# Fitting a nanobody to the ParB C-terminal domain

The surface covered by this nanobody was mostly helical, bordered by loops and rich in charged side chains. It belonged to a centromere-binding protein ParB C-terminal domain-containing protein from Mycobacteriaceae. All structures here were modeled, and every effect on binding is a prediction rather than a measurement.

Target sequence: MCAAGKDIGVGRSVPGRKSVDILLSVPEELKERMVNTIAWTRPHTGISTQQQFIRKAMADLCDQLEHDYNGSRTFEPPVALDE

Starting binder: EVQLLESGGGEVQPGGSLRLSCAASGFPLILMYMSWYRQAPGKQREWVSTIKSSGRISYAESVKGRFTISRDNAKNTLYLQMSSLRAEDTAVYYCAAVRPEYGSGDYDDEKAYDYWGQGTLVTVKP

Predicted starting complex, target first:
Amino acid sequence: MCAAGKDIGVGRSVPGRKSVDILLSVPEELKERMVNTIAWTRPHTGISTQQQFIRKAMADLCDQLEHDYNGSRTFEPPVALDE
Amino acid sequence: EVQLLESGGGEVQPGGSLRLSCAASGFPLILMYMSWYRQAPGKQREWVSTIKSSGRISYAESVKGRFTISRDNAKNTLYLQMSSLRAEDTAVYYCAAVRPEYGSGDYDDEKAYDYWGQGTLVTVKP
């Protein structure tokens, strides 16, 4: 897992927040769908970057599953604290 | 930088209505969990309502049926429509925001929010 060339320090980070990288391969059609959706909805949403789009999608899916399976509360970390 | 500015507070008679606004700048509202909180004199600040980035809405029991949260993403503005106002609704009202990737789904916990407005006073006359 070598991400030595990917440094979060290029852009501004939110103080007190850490970012990590996720490597994701997607079908070309899905990427094109995302790019086109961003471009055509930007005047209505203000979403202008792939990172914004993907972060929102992840958060919204977490919210949906929390609503459906955990009473709209954040899931606790799994009981897998191996020492 | 995310900035939040509340407006629309004032004095109103019991049973009356007010609409509060929270103008956001520096980040699209659709990417935020946003909440209204209020603080009456001598009391702890209490959660009123939340709209998540997904559009999912929640209300405190004390305001259900009387208050409506909404947002206008094109204007980057959050609203709280208050109706059937009562004396116990007198408070300074705050809007609060957090990016959902940094916050928890426990939006009724004020520690979850990174950004706060300065507040707008609502007074319901006796």

Residues are numbered sequentially along each chain, not by an antibody convention. In the starting binder, CDR1 residues P28, I30 and L31 lay against a target patch formed by T45, G46, I47, Q52 and K56. In CDR2, K52, S53, S54 and R56 gathered around the target's acidic D60 and D63. Acidic side chains in CDR3 paired with target R17, R55 and R73. Each design was made from, and compared with, the best one so far, called the incumbent.

1. The CDR3 replacement D114->Q was predicted to bind about as well as the starting design. Binder D114 had formed a salt bridge with target R17, which the neutral glutamine only grazed, and binder E101 stopped packing against target R55. That salt bridge apparently added little on balance. The starting design remained the incumbent.

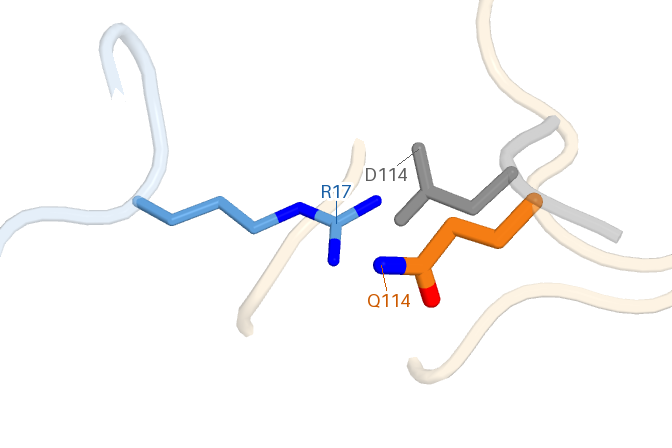
D114->Q beside target R17, with the old side chain in gray, the new one in orange and the target in blue. These views use one predicted model apiece and draw its polar contacts as dashes; only those that persist from model to model count as bonds in the text.

2. With D106->G, also in CDR3, the design was predicted to bind better. The aspartate had made a salt bridge with target R73 and a hydrogen bond to the backbone of T74, whereas glycine made no lasting contact. The pose shifted, and binder Y102 lost its hydrogen bonds to target R17 and R55. These losses did not explain the gain, although glycine may have let the loop settle with less strain. This design became the incumbent.

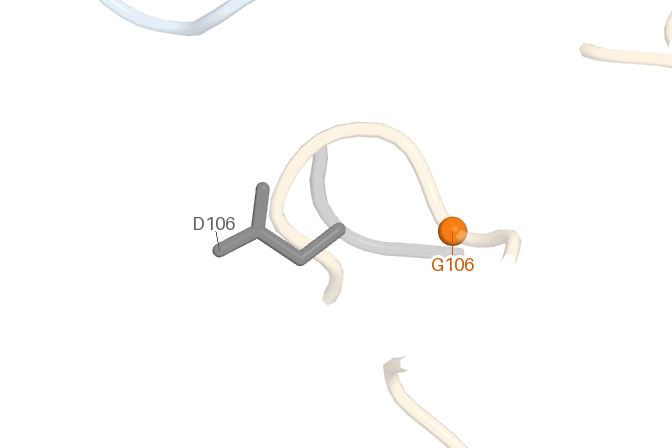
D106->G, with the old binder superimposed on the new pose.

3. Y33->N in CDR1 left predicted binding essentially unchanged. Neither side chain held a steady contact with the target, which may explain the tolerance, although the binder moved and its R56 no longer packed against target D63. The replacement was not kept.

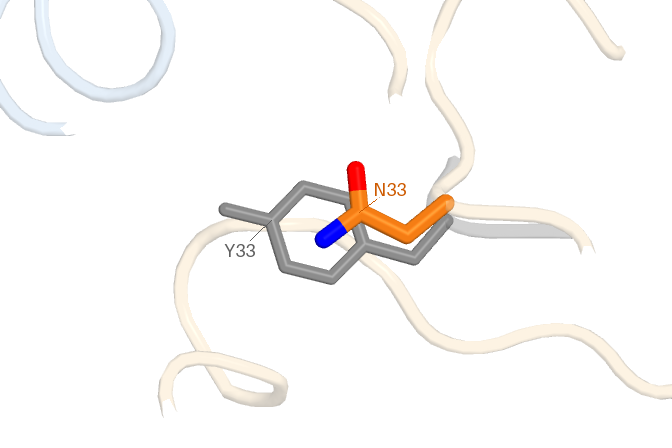
Y33->N, with no target residue near enough to be drawn.

4. The design carrying P100->Y in CDR3 was predicted to bind worse. Proline had rested on target A59. Tyrosine instead lay against target R55 and K56 and hydrogen-bonded to the backbone of Q52. As the pose changed, binder S54 lost its backbone hydrogen bond to target D60, and binder R56 its packing on D63. The ring seemingly made its contacts at the expense of CDR2, and the incumbent stood.

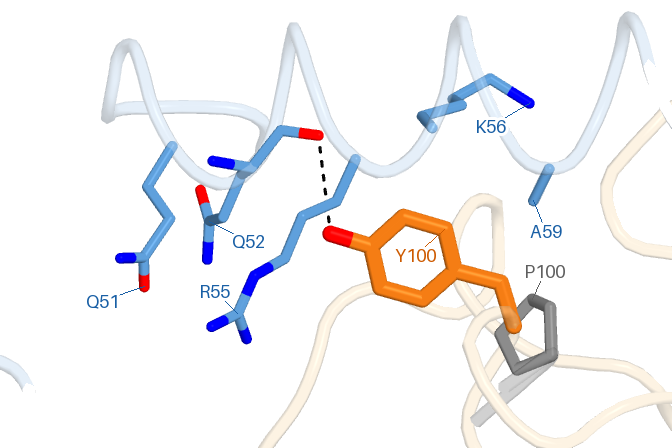
P100->Y among target Q52, R55, K56 and A59.

5. R56->K in CDR2 gave a design predicted to bind worse. The arginine had packed against target D63 and H67, with a salt bridge to the first and a hydrogen bond to the second. Lysine engaged target Q64 and H67 but left D63. Binder K52 also lost its salt bridge to D63, while binder Y33 gained contact there. Positive charge alone was evidently no substitute for the arginine, which stayed.

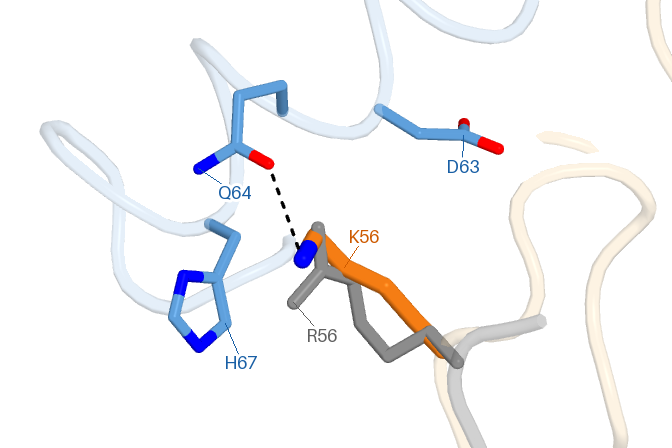
Binder R56->K beside target D63, Q64 and H67.

6. After P100->R in CDR3, the nanobody was predicted to bind far worse. Arginine kept the proline's contact with target A59, extended along R55 and K56, and hydrogen-bonded to the backbone of Q52 in an altered pose. Placing a long, positive side chain beside two positive target residues probably added repulsion to crowding. The design was set aside.

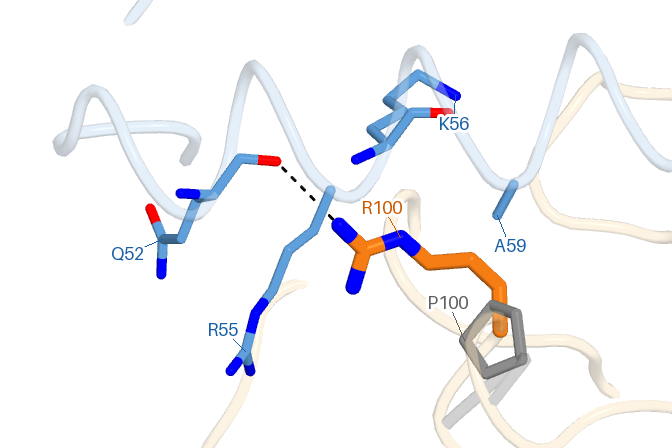
P100->R with target Q52, R55, K56 and A59.

7. The combination of P28->L and I30->N in CDR1, K52->N in CDR2 and R99->S in CDR3 was predicted to bind far worse. In the incumbent, P28 had touched target G46, I30 had lain against T45, I47 and K56, and K52 had paired with D63. Removing binder R99 from beside target R55 might have eased repulsion, but the model could not place this binder reliably. No single replacement could be blamed, and none was kept.

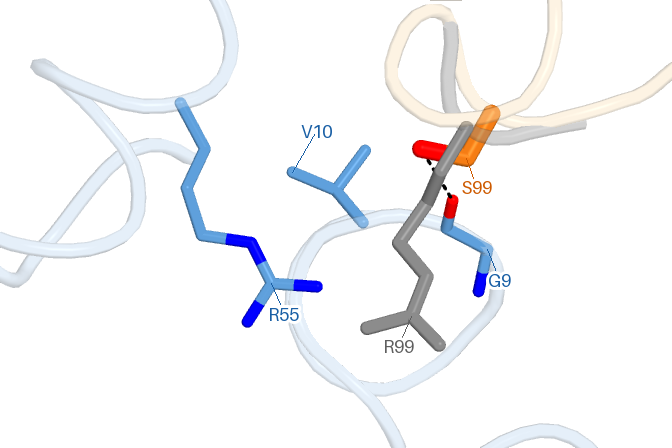
R99->S with target G9, V10 and R55.

8. K52->R in CDR2 was predicted to bind worse than the incumbent. Arginine preserved the lysine's salt bridge with target D63, packed against that residue and added a hydrogen bond to the backbone of target S72. These contacts did not account for the decline, though the accompanying shift in pose may have carried a cost. Lysine was retained.

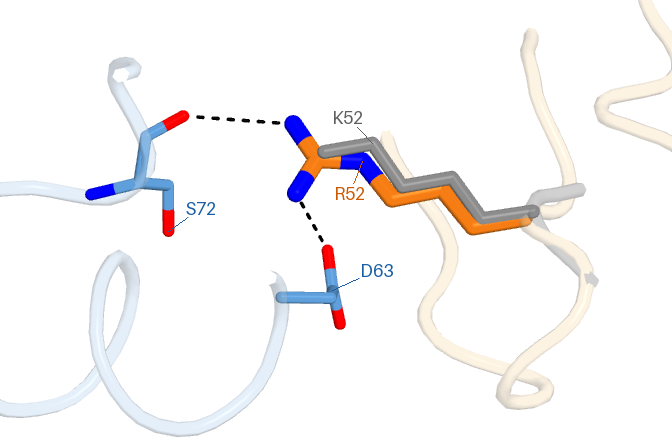
K52->R beside target D63 and S72.

9. The CDR1 replacement L31->F produced a design predicted to bind far worse. Leucine had fitted against target I47, Q52 and K56, but with phenylalanine no dependable binding arrangement emerged. Both side chains are hydrophobic, so the larger, rigid ring was the likely difficulty. The incumbent kept its leucine.

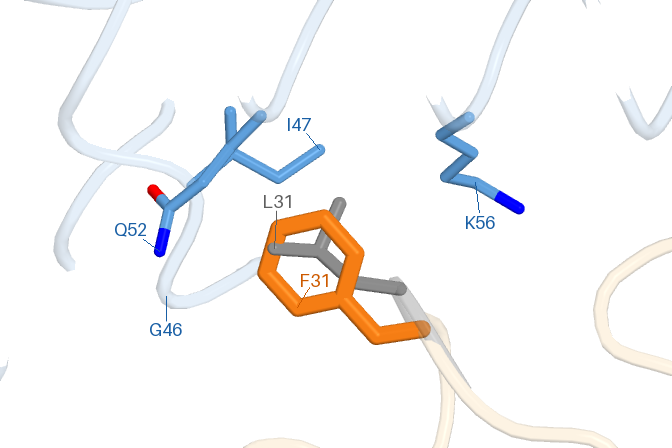
L31->F among target G46, I47, Q52 and K56.

10. With G105->S in CDR3, the design was predicted to bind neither better nor worse. Glycine had made no persistent contact, and serine only brushed target R73 and T74. A change of pose separated binder R99 from the like charge of target R55 but removed the packing of binder R56 on target D63. These effects may have offset each other, and serine was not adopted.

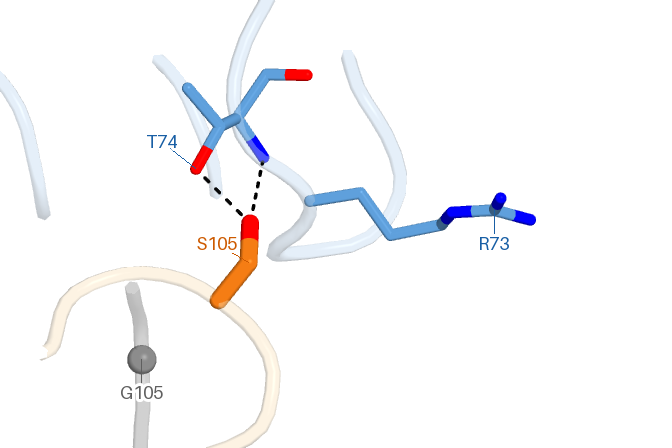
G105->S near target R73 and T74.

11. R56->Y in CDR2 made no appreciable difference to predicted binding. Tyrosine gave up the arginine's salt bridge and hydrogen bond but lay across target D63, Q64 and H67. As in design 5, binder K52 lost its salt bridge and binder Y33 gained contact with D63. Unlike the lysine in that design, tyrosine still touched D63, suggesting that covering this part of the helix mattered more than charge. The incumbent was unchanged.

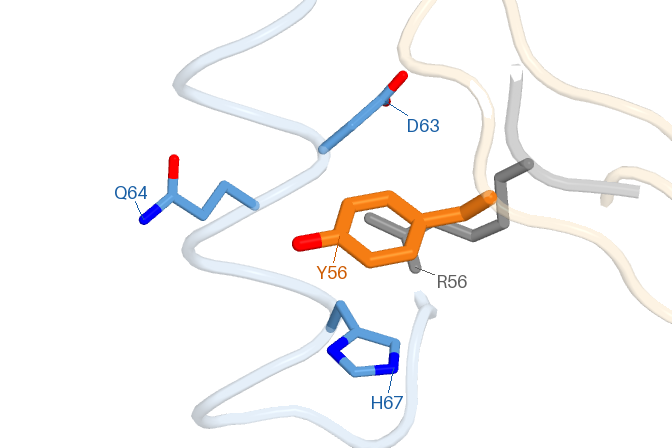
R56->Y with target D63, Q64 and H67.

12. A design joining K52->R, S53->A and S54->G in CDR2 with D114->S in CDR3 was predicted to bind far worse. The two original serines had hydrogen-bonded to target D60 and D63, and binder D114 had paired with target R12 and R17 in the incumbent. The new complex was too uncertain to read contacts from. Losing the serine hydroxyls was a plausible cause, but K52->R had already been unfavorable alone, and the effects could not be separated. All were discarded.

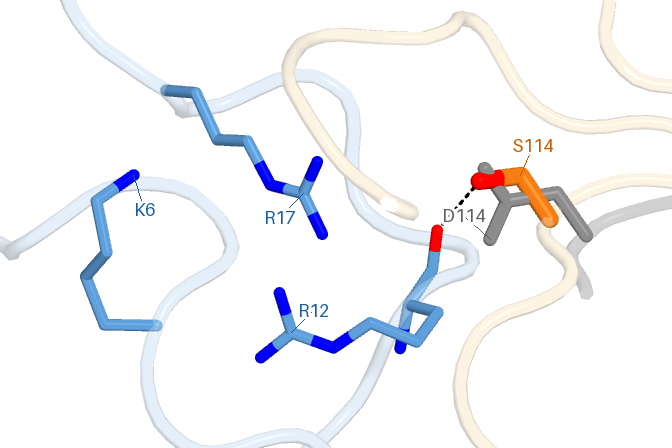
D114->S with target K6, R12 and R17.

13. The design with L31->T in CDR1 was predicted to bind about as well as the incumbent. Threonine lost the leucine's contact with target Q52 while staying against I47 and K56. Taken with design 9, this suggested that the site accepted a smaller side chain more readily than a larger one. Leucine stayed.

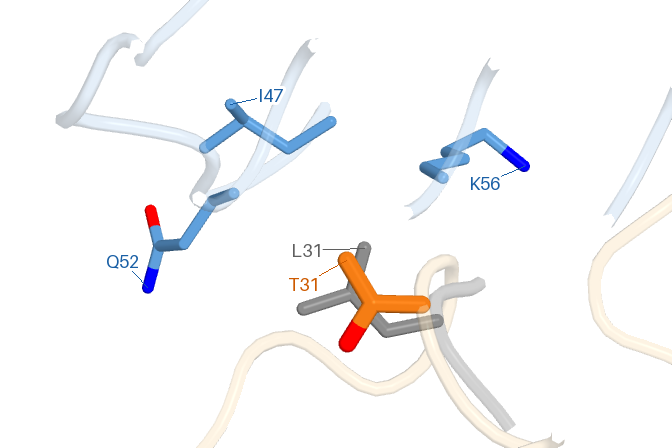
L31->T beside target I47, Q52 and K56.

14. I30->W in CDR1 was predicted to bind far worse. Isoleucine had nestled against target T45, I47 and K56, with its backbone hydrogen-bonded to K56. The tryptophan design could not be positioned with confidence, perhaps because the bulky indole kept the loop from approaching so closely. It was not carried forward.

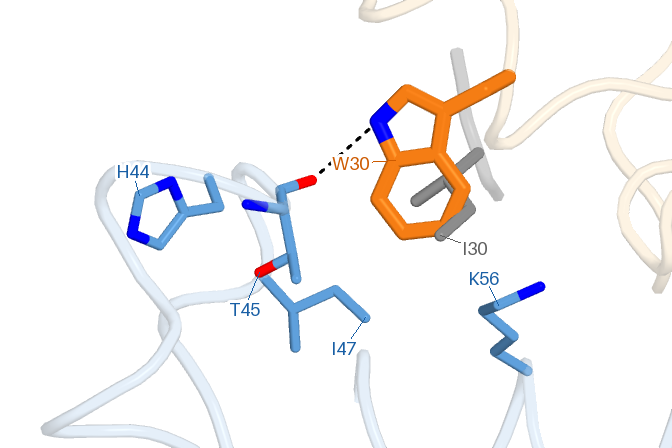
I30->W among target H44, T45, I47 and K56.

15. Together, L31->F in CDR1, S54->G in CDR2, and Y102->V and Y113->F in CDR3 gave a design predicted to bind far worse. Binder L31 had occupied the patch around target I47, S54 had bonded to D60 and D63, and Y102 had leaned on R17, while Y113 had no regular partner. No trustworthy pose was found. Because L31->F alone had caused a large decline, the result said little about the other replacements, and the incumbent stood.

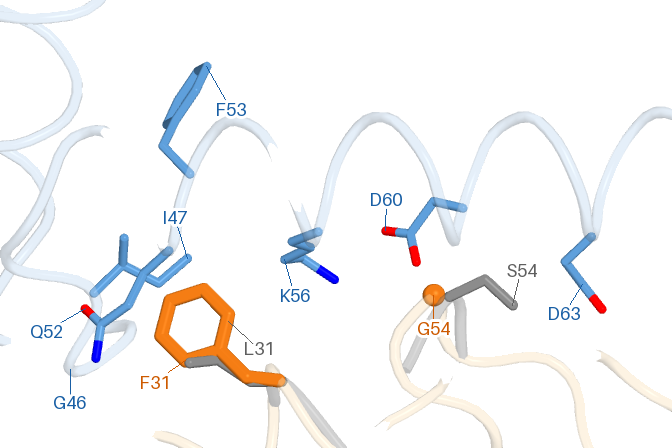
L31->F and S54->G superimposed on the earlier design's pose, with target residues including I47, Q52, K56, D60 and D63.

16. With P100->A in CDR3, the nanobody was predicted to bind better. Alanine only skimmed target A59, where proline had packed, and in the shifted pose binder R56 lost its packing on target D63. Added contact therefore did not explain the gain. Alongside the tyrosine and arginine results, it suggested that this position had little room, and release from the proline's backbone constraint may also have helped. The new incumbent carried both G106 and A100.

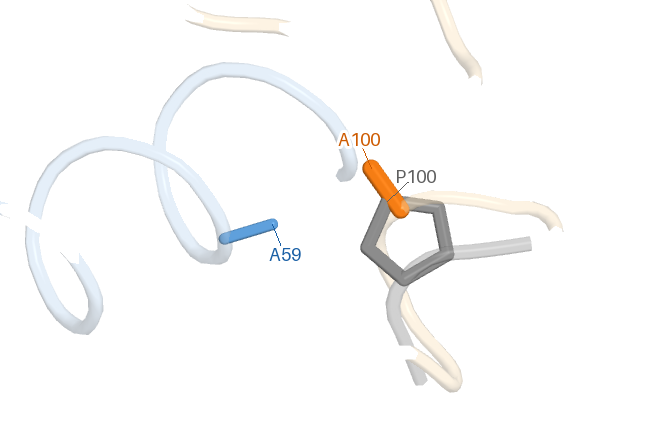
P100->A beside target A59.

17. The replacements L29->V and Y33->N in CDR1, K52->F in CDR2 and V98->I in CDR3 were together predicted to bind better. Phenylalanine kept the lysine's packing on target D63 without its salt bridge. Binder position 29 made no steady contact before or after, position 33 lost its faint contact with target A59 and D63, and position 98 still just reached R17. Elsewhere, binder I30 and S53 gained hydrogen bonds to target K56, and binder R56 gained one to S72. The loops may have seated better, but no single replacement could be credited. All entered the incumbent.

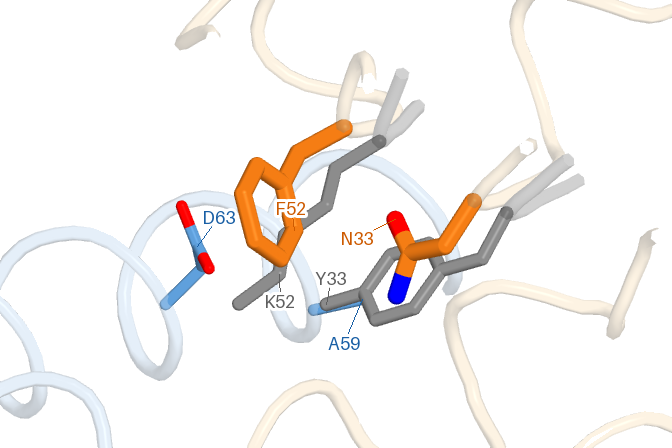
K52->F and Y33->N with target A59 and D63.

Design 17 was the best overall and was predicted to bind far better than the start, with a confidently modeled interface. It carried L29->V, Y33->N, K52->F, V98->I, P100->A and D106->G.

Final binder: EVQLLESGGGEVQPGGSLRLSCAASGFPVILMNMSWYRQAPGKQREWVSTIFSSGRISYAESVKGRFTISRDNAKNTLYLQMSSLRAEDTAVYYCAAIRAEYGSGGYDDEKAYDYWGQGTLVTVKP

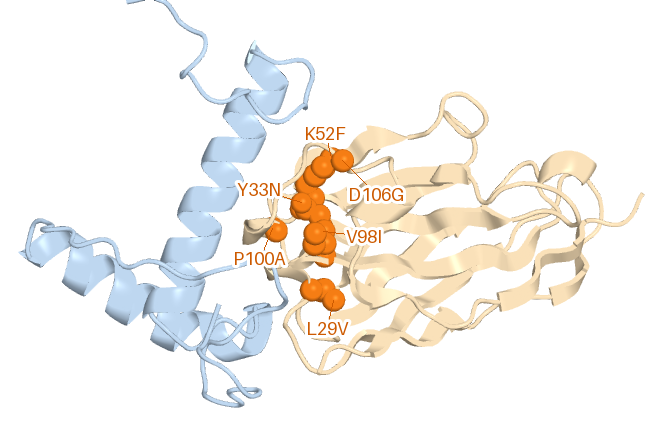
The whole final complex, with the target in pale blue, the binder in pale orange and the side chains that differ from the start as orange spheres.

For this target, the predictions favored modestly sized CDR1 side chains against the patch around target I47 and K56. Isoleucine suited binder position 30, and leucine or threonine suited position 31. The aromatic replacement tried at each was strongly disfavored.

In CDR2, the favored designs kept S53 and S54 as hydrogen-bond partners for target K56, D60 and D63, although neither serine was tested alone. Binder position 56 did best with arginine or tyrosine, which spanned target D63 and H67, and worse with lysine. Position 52 accepted lysine or, in company with other replacements, phenylalanine, while arginine was disfavored.

In CDR3, the final binder paired E101, D108 and D114 with target R55, R73 and R17, and laid Y102 and Y107 against R17 and R73. Not every salt bridge was needed, since position 114 tolerated glutamine and position 106 did better with glycine. At position 100, the predictions favored a small alanine and argued against bulk, especially positively charged bulk beside target R55 and K56.